# Exploring a minibinder for a HAD family phosphatase

The target is a HAD family phosphatase from the Microgenomates group.

Target sequence: MIKAVIFDFGGVVHSLGKRKLSEILVERTNKKLEEIKPLLGPLLLEMSVKAINEDQFWEMLGGKTEGVWEEQMRYDCIHSPVVELVKKLKRKKITTAVLSNTIAPHAEILANRGWYKYFDRVFLSFEIGLRKPDIKAYEHVLKELGVTGEECIFIDDILENLGPAKSLGIKTVLATSPDQVVREVRELIE

Starting binder: MTAEELERIMKEHGLSPIERNILREARKRFSPEVLRRYLLYLILADQYEVDGDNGKYTVRPRRRR

This is the structural model for those sequences.
């Protein structure tokens, strides 16, 4: 019997922005793309588990650039069919949770939009210090929810994130569209 | 990790001048654990894609090799 459904956020509950951070930084600074690209990935990964903070990120970039996170996320839109699924799951007394690889400035924007409020529990990588596909992130969520892997569904649009969930007995859905997610989750519950 | 050790590893792996400067600055600012991960990200860049610029924050094997 399914007791919990665990959602990725970006690309599953909401659309992802159309702008890359590197493009925004090139536009708003004198830096060249070749200087920025080898910096960004590793710095953002470390920030996503709070191994570095935002001040340290900006120090490596030579100073803070205002408004970049807001611009990066300007066109993100909530996926209404998924939100409706979440509401239905809650009426069925099924726990709804988020497990998201993210950084603090993005999470602040998403929280201010009210997009986390639909879920019973929210697990953010920078808050728990663990990131998908590290199996410890999934184990942490199962422990906090008080459920076994076999009692859970996990939804993510990144194939590599499904493997560790499967290894723990979690039923997985590879997200390709909001309607497909809704259909497949319903099939697994019913 | 010492500065001498870092310079030797960067030379052995043929890191670019830009990458080497990044690691020198990282050594000054970050813990040894963060520095080691940063070094690995750059050394293994042809085998793994580091997603962060697109907002996904993950490491994936490159599909094309």
């Amino acid at each position: 019997m399914i007791k919990a459904v665990i959602f990725d956020f970006g690309g599953v509950v909401h659309s992802l922005g159309k702008r890359k951070l590197s493009e925004i930084l090139v536009e708003r600074t004198n830096k060249k793309l070749e200087e920025i690209k080898p910096l960004l990935g590793p710095l953002l990964l470390e920030m996503s588990v709070k191994a570095i903070n935002e001040d340290q990120f900006w120090e490596m970039l030579g100073g803070k650039t205002e408004g970049v996170w807001e611009e990066q996320m300007r066109y993100d839109c909530i996926h209404s069919p998924v939100v409706e699924l979440v509401k239905k799951l809650k009426r069925k007394k099924i726990t709804t949770a988020v497990l998201s690889n993210t950084i603090a400035p993005h999470a602040e924007i998403l929280a201010n939009r009210g997009w986390y409020k639909y879920f019973d529990r929210v697990f953010l990588s920078f808050e728990i210090g663990l990131r998908k596909p590290d199996i410890k992130a999934y184990e942490h969520v199962l422990k906090e929810l008080g459920v076994t892997g076999e009692e859970c569904i996990f939804i993510d649009d990144i194939l590599e994130n499904l493997g560790p969930a499967k290894s723990l007995g979690i039923k997985t859905v590879l997200a390709t569209s909001p309607d497909q997610v809704v259909r497949e989750v319903r099939e697994l519950i019913e | 990790m010492t500065a001498e050790e870092l310079e030797r590893i960067m030379k052995e792996h043929g890191l670019s001048p830009i990458e080497r400067n990044i690691l020198r600055e990282a050594r000054k600012r970050f813990s040894p654990e963060v520095l080691r991960r940063y070094l690995l990200y750059l050394i293994l860049a042809d085998q793994y894609e580091v997603d962060g610029d697109n907002g996904k924050y993950t490491v994936r094997p490159r599909r094309r090799r």

All structures and effects of sequence changes described here are computer predictions, not measurements.

## Design 1: V34A/R60V

Is V34A/R60V predicted to improve binding to the target?

Result: No, predicted binding is far worse. In the starting design, binder V34 rests against target E46, A51 and I52, while binder R60 lies against target E160. Shortening both side chains plausibly removes support at separate sites, but the variant has no reliable modelled pose, and neither substitution can be blamed alone. We keep the starting design.

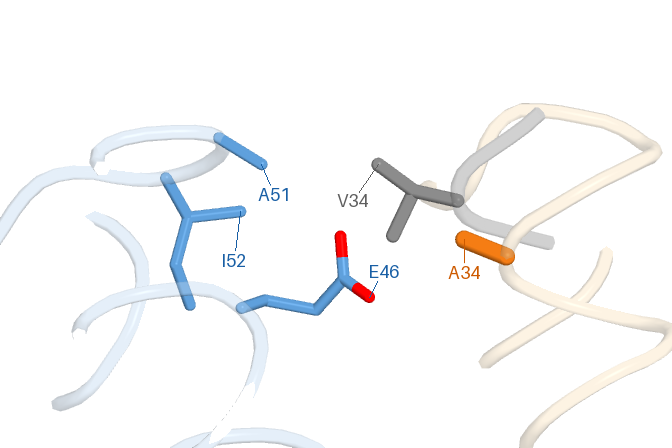
V34A beside target E46, A51 and I52, with the old side chain gray, the new one orange and target residues blue. Dashes in these pictures mark polar contacts in a single prediction; the text follows the consensus of the predictions, so the two can differ.

## Design 2: Y38I

If we make Y38I, do we lose predicted affinity?

Result: No, we gain it. On the binder's third helix, Y38 touches target P42 and L43 and hydrogen-bonds to the backbone of L39. Isoleucine keeps only the P42 contact, while binder D53 gains a backbone hydrogen bond to target Q72. A more compact side chain may let the binder settle better. This becomes the best design so far.

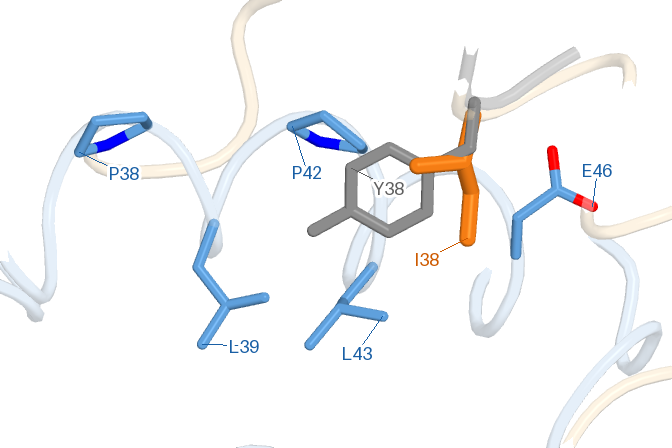
Y38I with target P38, L39, P42, L43 and E46.

## Design 3: N21E/G52A

Should I expect N21E/G52A to boost binding?

Result: No, expect essentially no change. Binder position 21 makes no consistent target contact either way. In the binder's loop, G52 only grazes target G41 and L44, whereas alanine's methyl group settles against L44. Binder D53 gains a salt bridge to target K37, but binder V50 loses touch with target P42, so the changes may cancel. Neither substitution is kept.

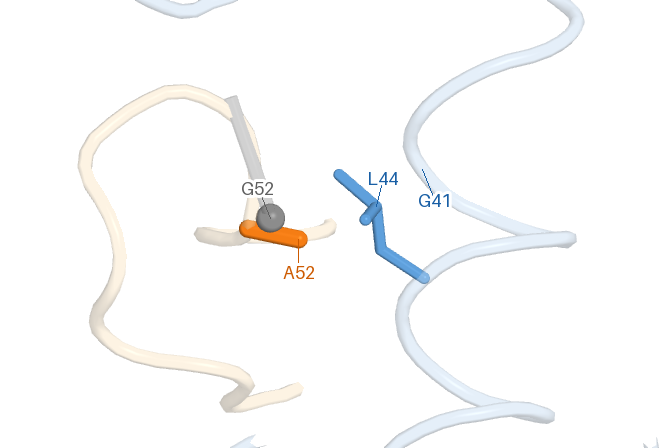
G52A with target G41 and L44.

## Design 4: L42Y/N54G

Does L42Y/N54G improve predicted binding?

Result: Yes, predicted binding improves. Binder L42 scarcely reaches target P38 and P42. Tyrosine lays its ring against P42 and hydrogen-bonds to the backbone of P38, while binder position 54 only brushes target Q72, before and after. Other contacts shift, including a new backbone hydrogen bond from binder Y57 to target R131 and a lost hydrogen bond from binder Y41 to target E46. The new tyrosine is a plausible contributor, but it isn't tested alone. Both substitutions join the best design so far.

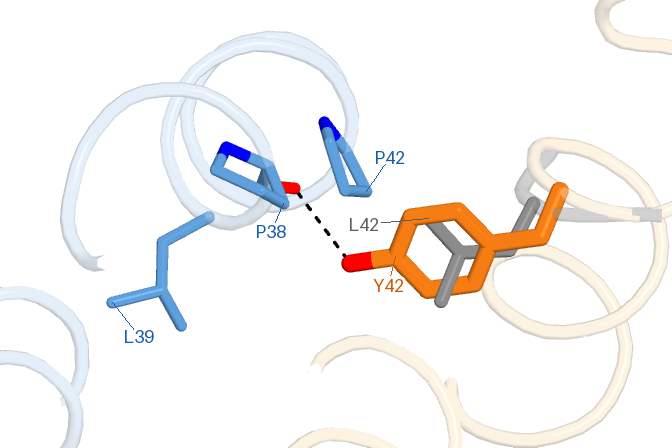
L42Y with target P38, L39 and P42.

## Design 5: E25Q

With E25Q, does predicted affinity drop?

Result: No, it holds about steady. On the binder's second helix, glutamate and glutamine both lean against target M60. That contact seems to need no negative charge. We keep E25.

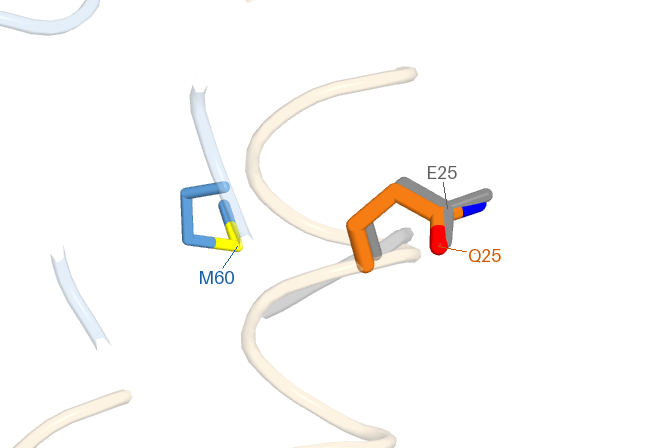
E25Q with target M60.

## Design 6: D53S

Should I expect a binding boost from D53S?

Result: No, expect a steep decline. In the binder's loop, D53 sits against target K20 and S22, hydrogen-bonding to the backbones of L21 and S22, the S22 side chain, and Q72. Serine loses this network and only skims target L16 and G17 in a shifted pose. Binder V50 and Y57 lose contacts too. Aspartate probably anchors the loop through bonds that the shorter, uncharged serine cannot reproduce. D53 stays.

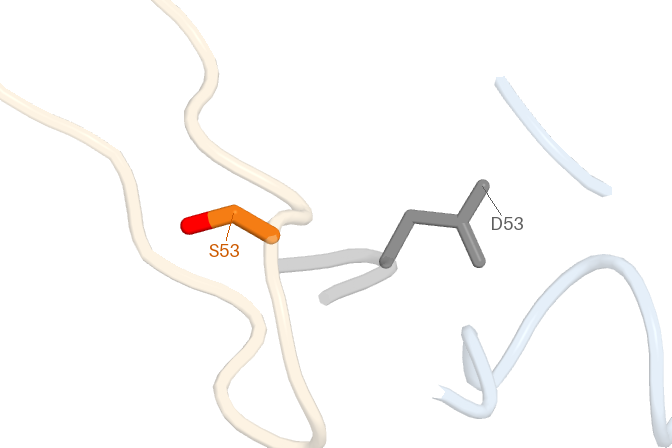
D53S, with the old binder laid onto the new pose and no target residue close enough to draw.

## Design 7: F30N/T58L

Is F30N/T58L predicted to strengthen binding?

Result: No, it is predicted to weaken it greatly. Binder F30 lies against target L43, I52, Q56 and M60, a largely hydrophobic patch ill suited to asparagine. Binder T58 touches target I158 and hydrogen-bonds to N101 and N161, and leucine has no hydroxyl to offer. Either change could be responsible, and no dependable pose emerges. We discard both.

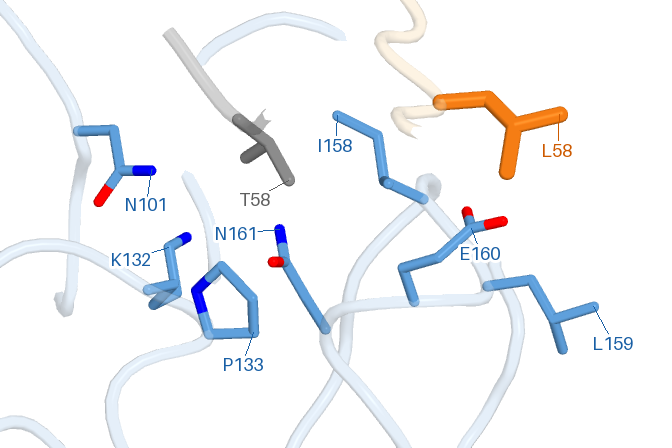
T58L laid onto the earlier design's pose, with target N101, K132, P133, I158, L159, E160 and N161.

## Design 8: K56N

If we make K56N, does modelled affinity suffer?

Result: No, it is about the same. Binder K56 forms a salt bridge with target D157, hydrogen-bonds to the backbone of G10, and touches L16 and I158. Asparagine keeps only a glancing contact with I158, so the lysine's interactions apparently contribute less than their appearance suggests. With no gain, we retain K56.

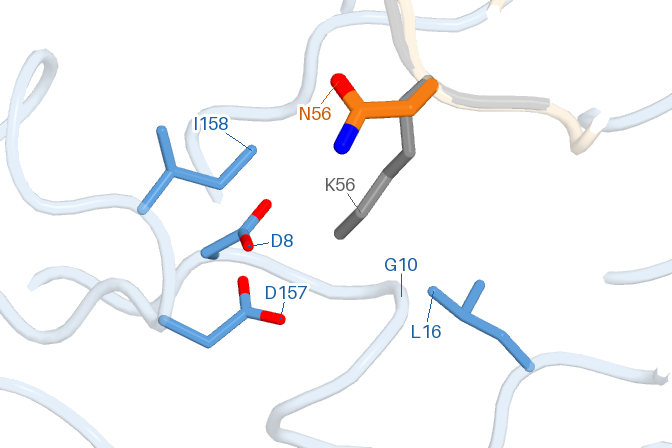
K56N with target D8, G10, L16, D157 and I158.

## Design 9: R37E/Y41W

Should I expect R37E/Y41W to help binding?

Result: No, expect a large loss. On the binder's third helix, R37 forms a salt bridge with target E46, and Y41 lies across target G41, P42 and L45. Glutamate could repel E46, and tryptophan could crowd the target's helix. Both remain guesses, since the substitutions come together and yield no trustworthy pose. Neither is kept.

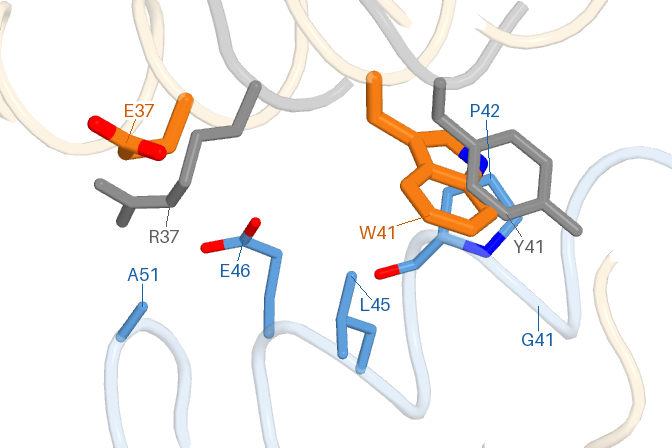
R37E/Y41W with target G41, P42, L45, E46 and A51.

## Design 10: N21E/G52A

Now that L42Y/N54G is in place, does N21E/G52A improve predicted binding?

Result: Yes, predicted binding is better. Binder A52 again fits against target L44, which glycine hardly reaches, and binder position 21 still has no lasting target contact. This time no contacts are lost elsewhere, as binder V50 has already left target P42. That may explain the difference from design 3, though the credit belongs to the pair. Both enter the best design so far.

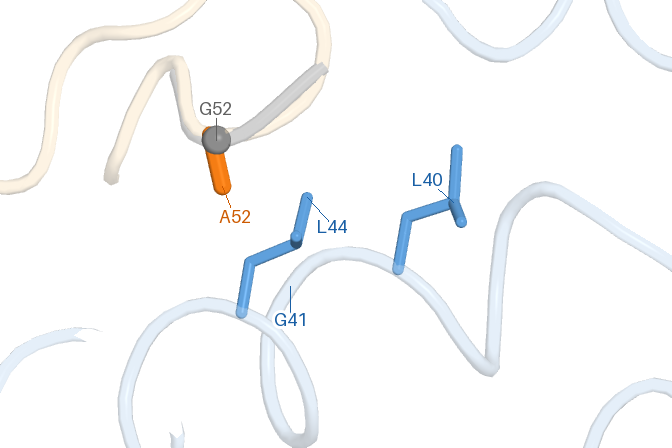
G52A with target L40, G41 and L44.

## Design 11: Y57F

If we make Y57F, do we give up predicted affinity?

Result: No, it is essentially unchanged. Binder Y57 nestles among target L44, S48, N101, T102, I103 and H106, and its backbone hydrogen-bonds to N101 and R131. Phenylalanine preserves all of this, suggesting that the hydroxyl is dispensable. We stay with tyrosine.

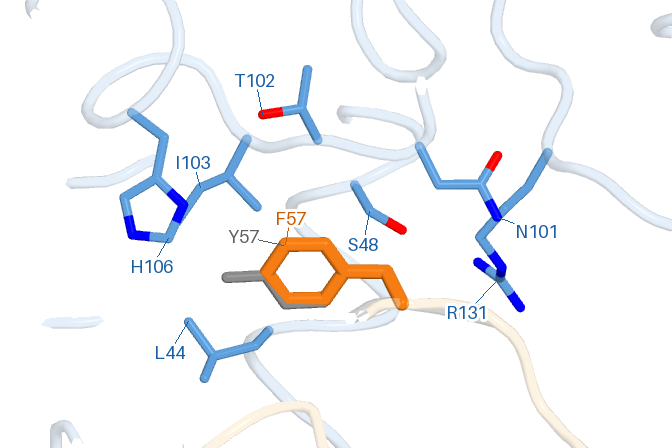
Y57F with target L44, S48, N101, T102, I103, H106 and R131.

## Design 12: F30L/G54S

Should I expect tighter binding from F30L/G54S?

Result: No, expect about the same. Leucine at binder position 30 loses target L43 but still covers I52, Q56 and M60, so a smaller hydrophobic side chain appears adequate. Binder S54 only brushes target L16, K20 and Q72, and binder K56 loses its hydrogen bond to target G10. Neither substitution is carried forward.

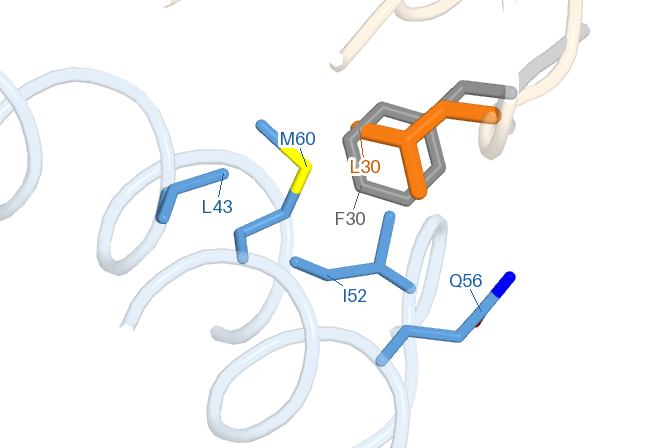
F30L with target L43, I52, Q56 and M60.

## Design 13: R29M/Y57W

Does R29M/Y57W improve modelled binding?

Result: No, modelled binding is much worse. Methionine at binder position 29 touches target Q56, E59 and M60 but gives up arginine's salt bridge to E59. Binder W57 loses target S48 and the backbone hydrogen bonds to N101 and R131, and binder T58 loses its bonds to target N101 and N161. The larger ring may displace the loop, although R29M could share the blame. We drop both.

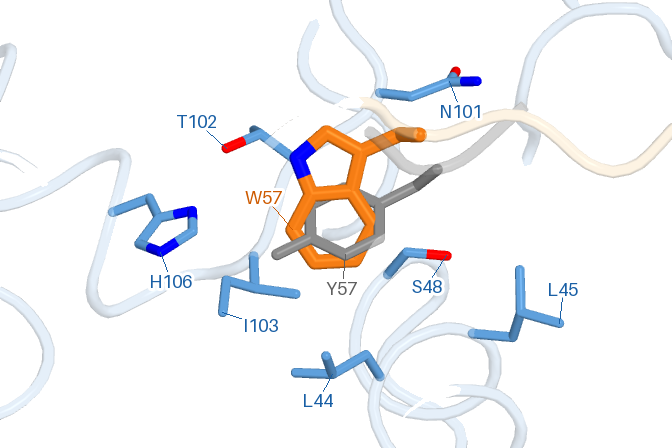
Y57W with target L44, L45, S48, N101, T102, I103 and H106.

## Design 14: A26Q

Does A26Q cost us predicted affinity?

Result: Yes, it falls sharply. On the binder's second helix, A26 only just reaches target M60. There may be no room for a longer, polar side chain, though without a reliable pose the contacts cannot confirm this. A26 stays.

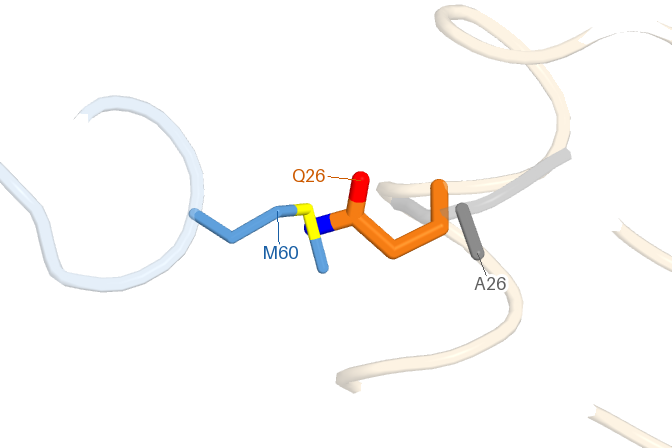
A26Q laid onto the earlier design's pose, with target M60.

## Design 15: K56E/V59I

Should I expect K56E/V59I to boost binding?

Result: No, expect little difference. Binder E56 loses the lysine's contacts and puts a negative charge near target D157, while binder I59 touches target L45 just as valine does. The apparent tolerance of a charge reversal fits design 8, although V59I could mask a cost. Neither is adopted.

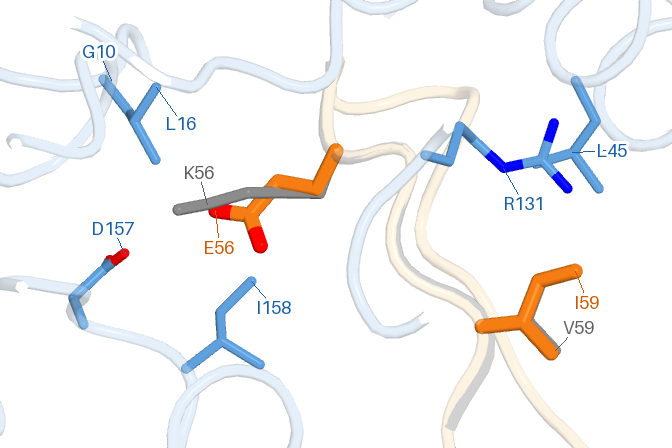
K56E/V59I with target G10, L16, L45, R131, D157 and I158.

## Design 16: Y57Q

Is Y57Q predicted to improve binding?

Result: No, predicted binding is far weaker. Binder Q57 still reaches target L44, S48, I103 and R131 but loses N101, T102 and H106. Binder T58 again loses its hydrogen bonds to target N101 and N161. A flexible, polar side chain seems unable to seat this loop as tyrosine or phenylalanine does. Y57 stays.

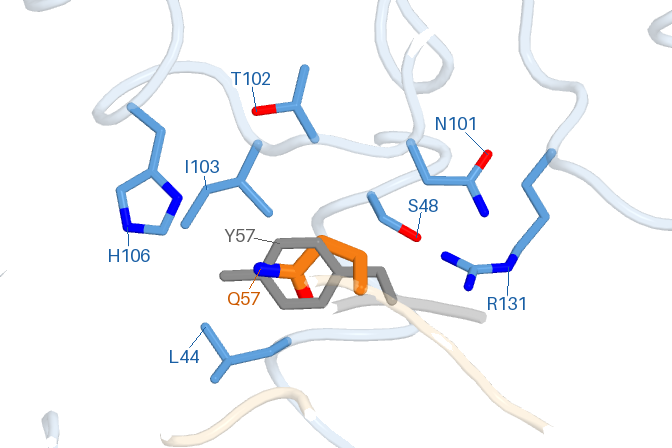
Y57Q with target L44, S48, N101, T102, I103, H106 and R131.

## Design 17: K56M

If we make K56M, do we lose predicted affinity?

Result: No, it is roughly maintained. Binder M56 keeps the contacts with target L16 and I158 but loses the D157 salt bridge and G10 hydrogen bond. Once more, a positive charge looks optional here. The best design so far is unchanged.

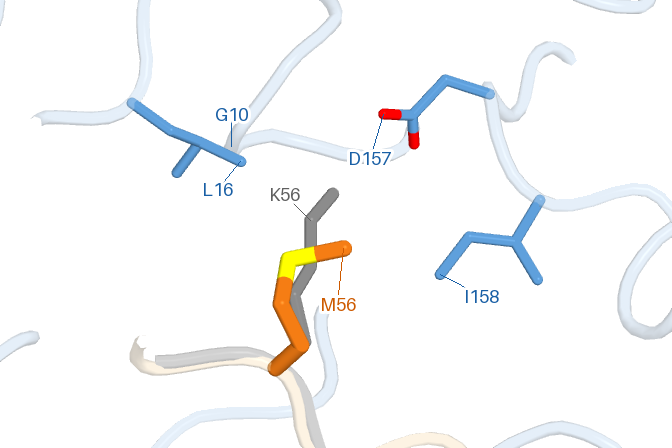
K56M with target G10, L16, D157 and I158.

## Design 18: A52G/Y57L

Should I expect A52G/Y57L to strengthen binding?

Result: No, expect a major decline. Binder G52 loses alanine's close contact with target L44. Binder L57 touches only target L44 and L45, without tyrosine's backbone hydrogen bonds, and binder T58's bonds to target N101 and N161 vanish too. The resemblance to design 16 points toward the missing ring, but A52G may contribute. Neither is kept.

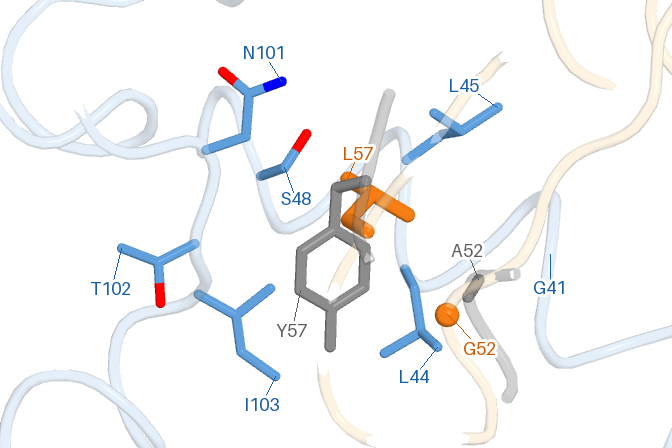
A52G/Y57L with target G41, L44, L45, S48, N101, T102 and I103.

## The final design

The overall best is design 10, carrying N21E/Y38I/L42Y/G52A/N54G. It is predicted to bind far better than the starting design, with a confidently modelled interface.

Final binder: MTAEELERIMKEHGLSPIEREILREARKRFSPEVLRRILLYYILADQYEVDADGGKYTVRPRRRR

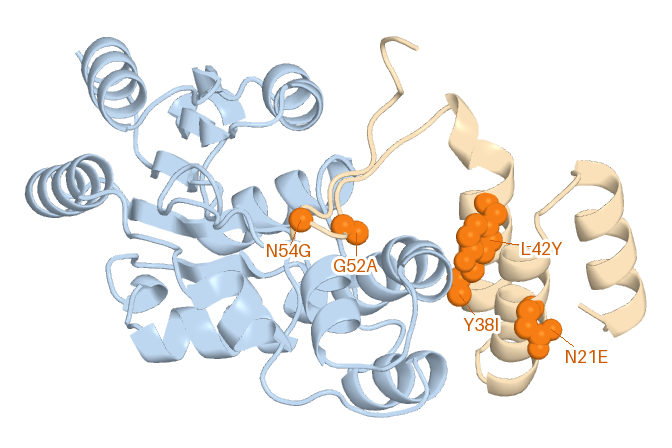
The final complex, with the target pale blue, the binder pale orange and side chains that differ from the start as orange spheres.

## What this target wants from a binder

The predictions favor a loop anchored at binder positions 53 and 57. They favor aspartate at 53, bonding around target L21 and S22, and tyrosine or phenylalanine at 57, between target L44 and N101 to H106. Serine at 53 and glutamine at 57 are costly. Tryptophan and leucine at 57 also look risky, though each appears only in a pair. Binder T58's hydrogen bonds to target N101 and N161 seem to depend on a well-seated ring next door.

Along the target helix spanning P38 to E46, the predictions favor compact isoleucine at binder position 38 and, from paired substitutions, tyrosine at 42 and alanine at 52. Near target M60, they favor a small residue at binder 26 and accept phenylalanine or leucine at 30.

Binder R29, V34, R37, Y41, T58 and R60 are prudent to keep, although their individual importance is unresolved. Binder positions 25 and 56 look forgiving, and the salt bridge from 56 to target D157 brings no clear predicted advantage.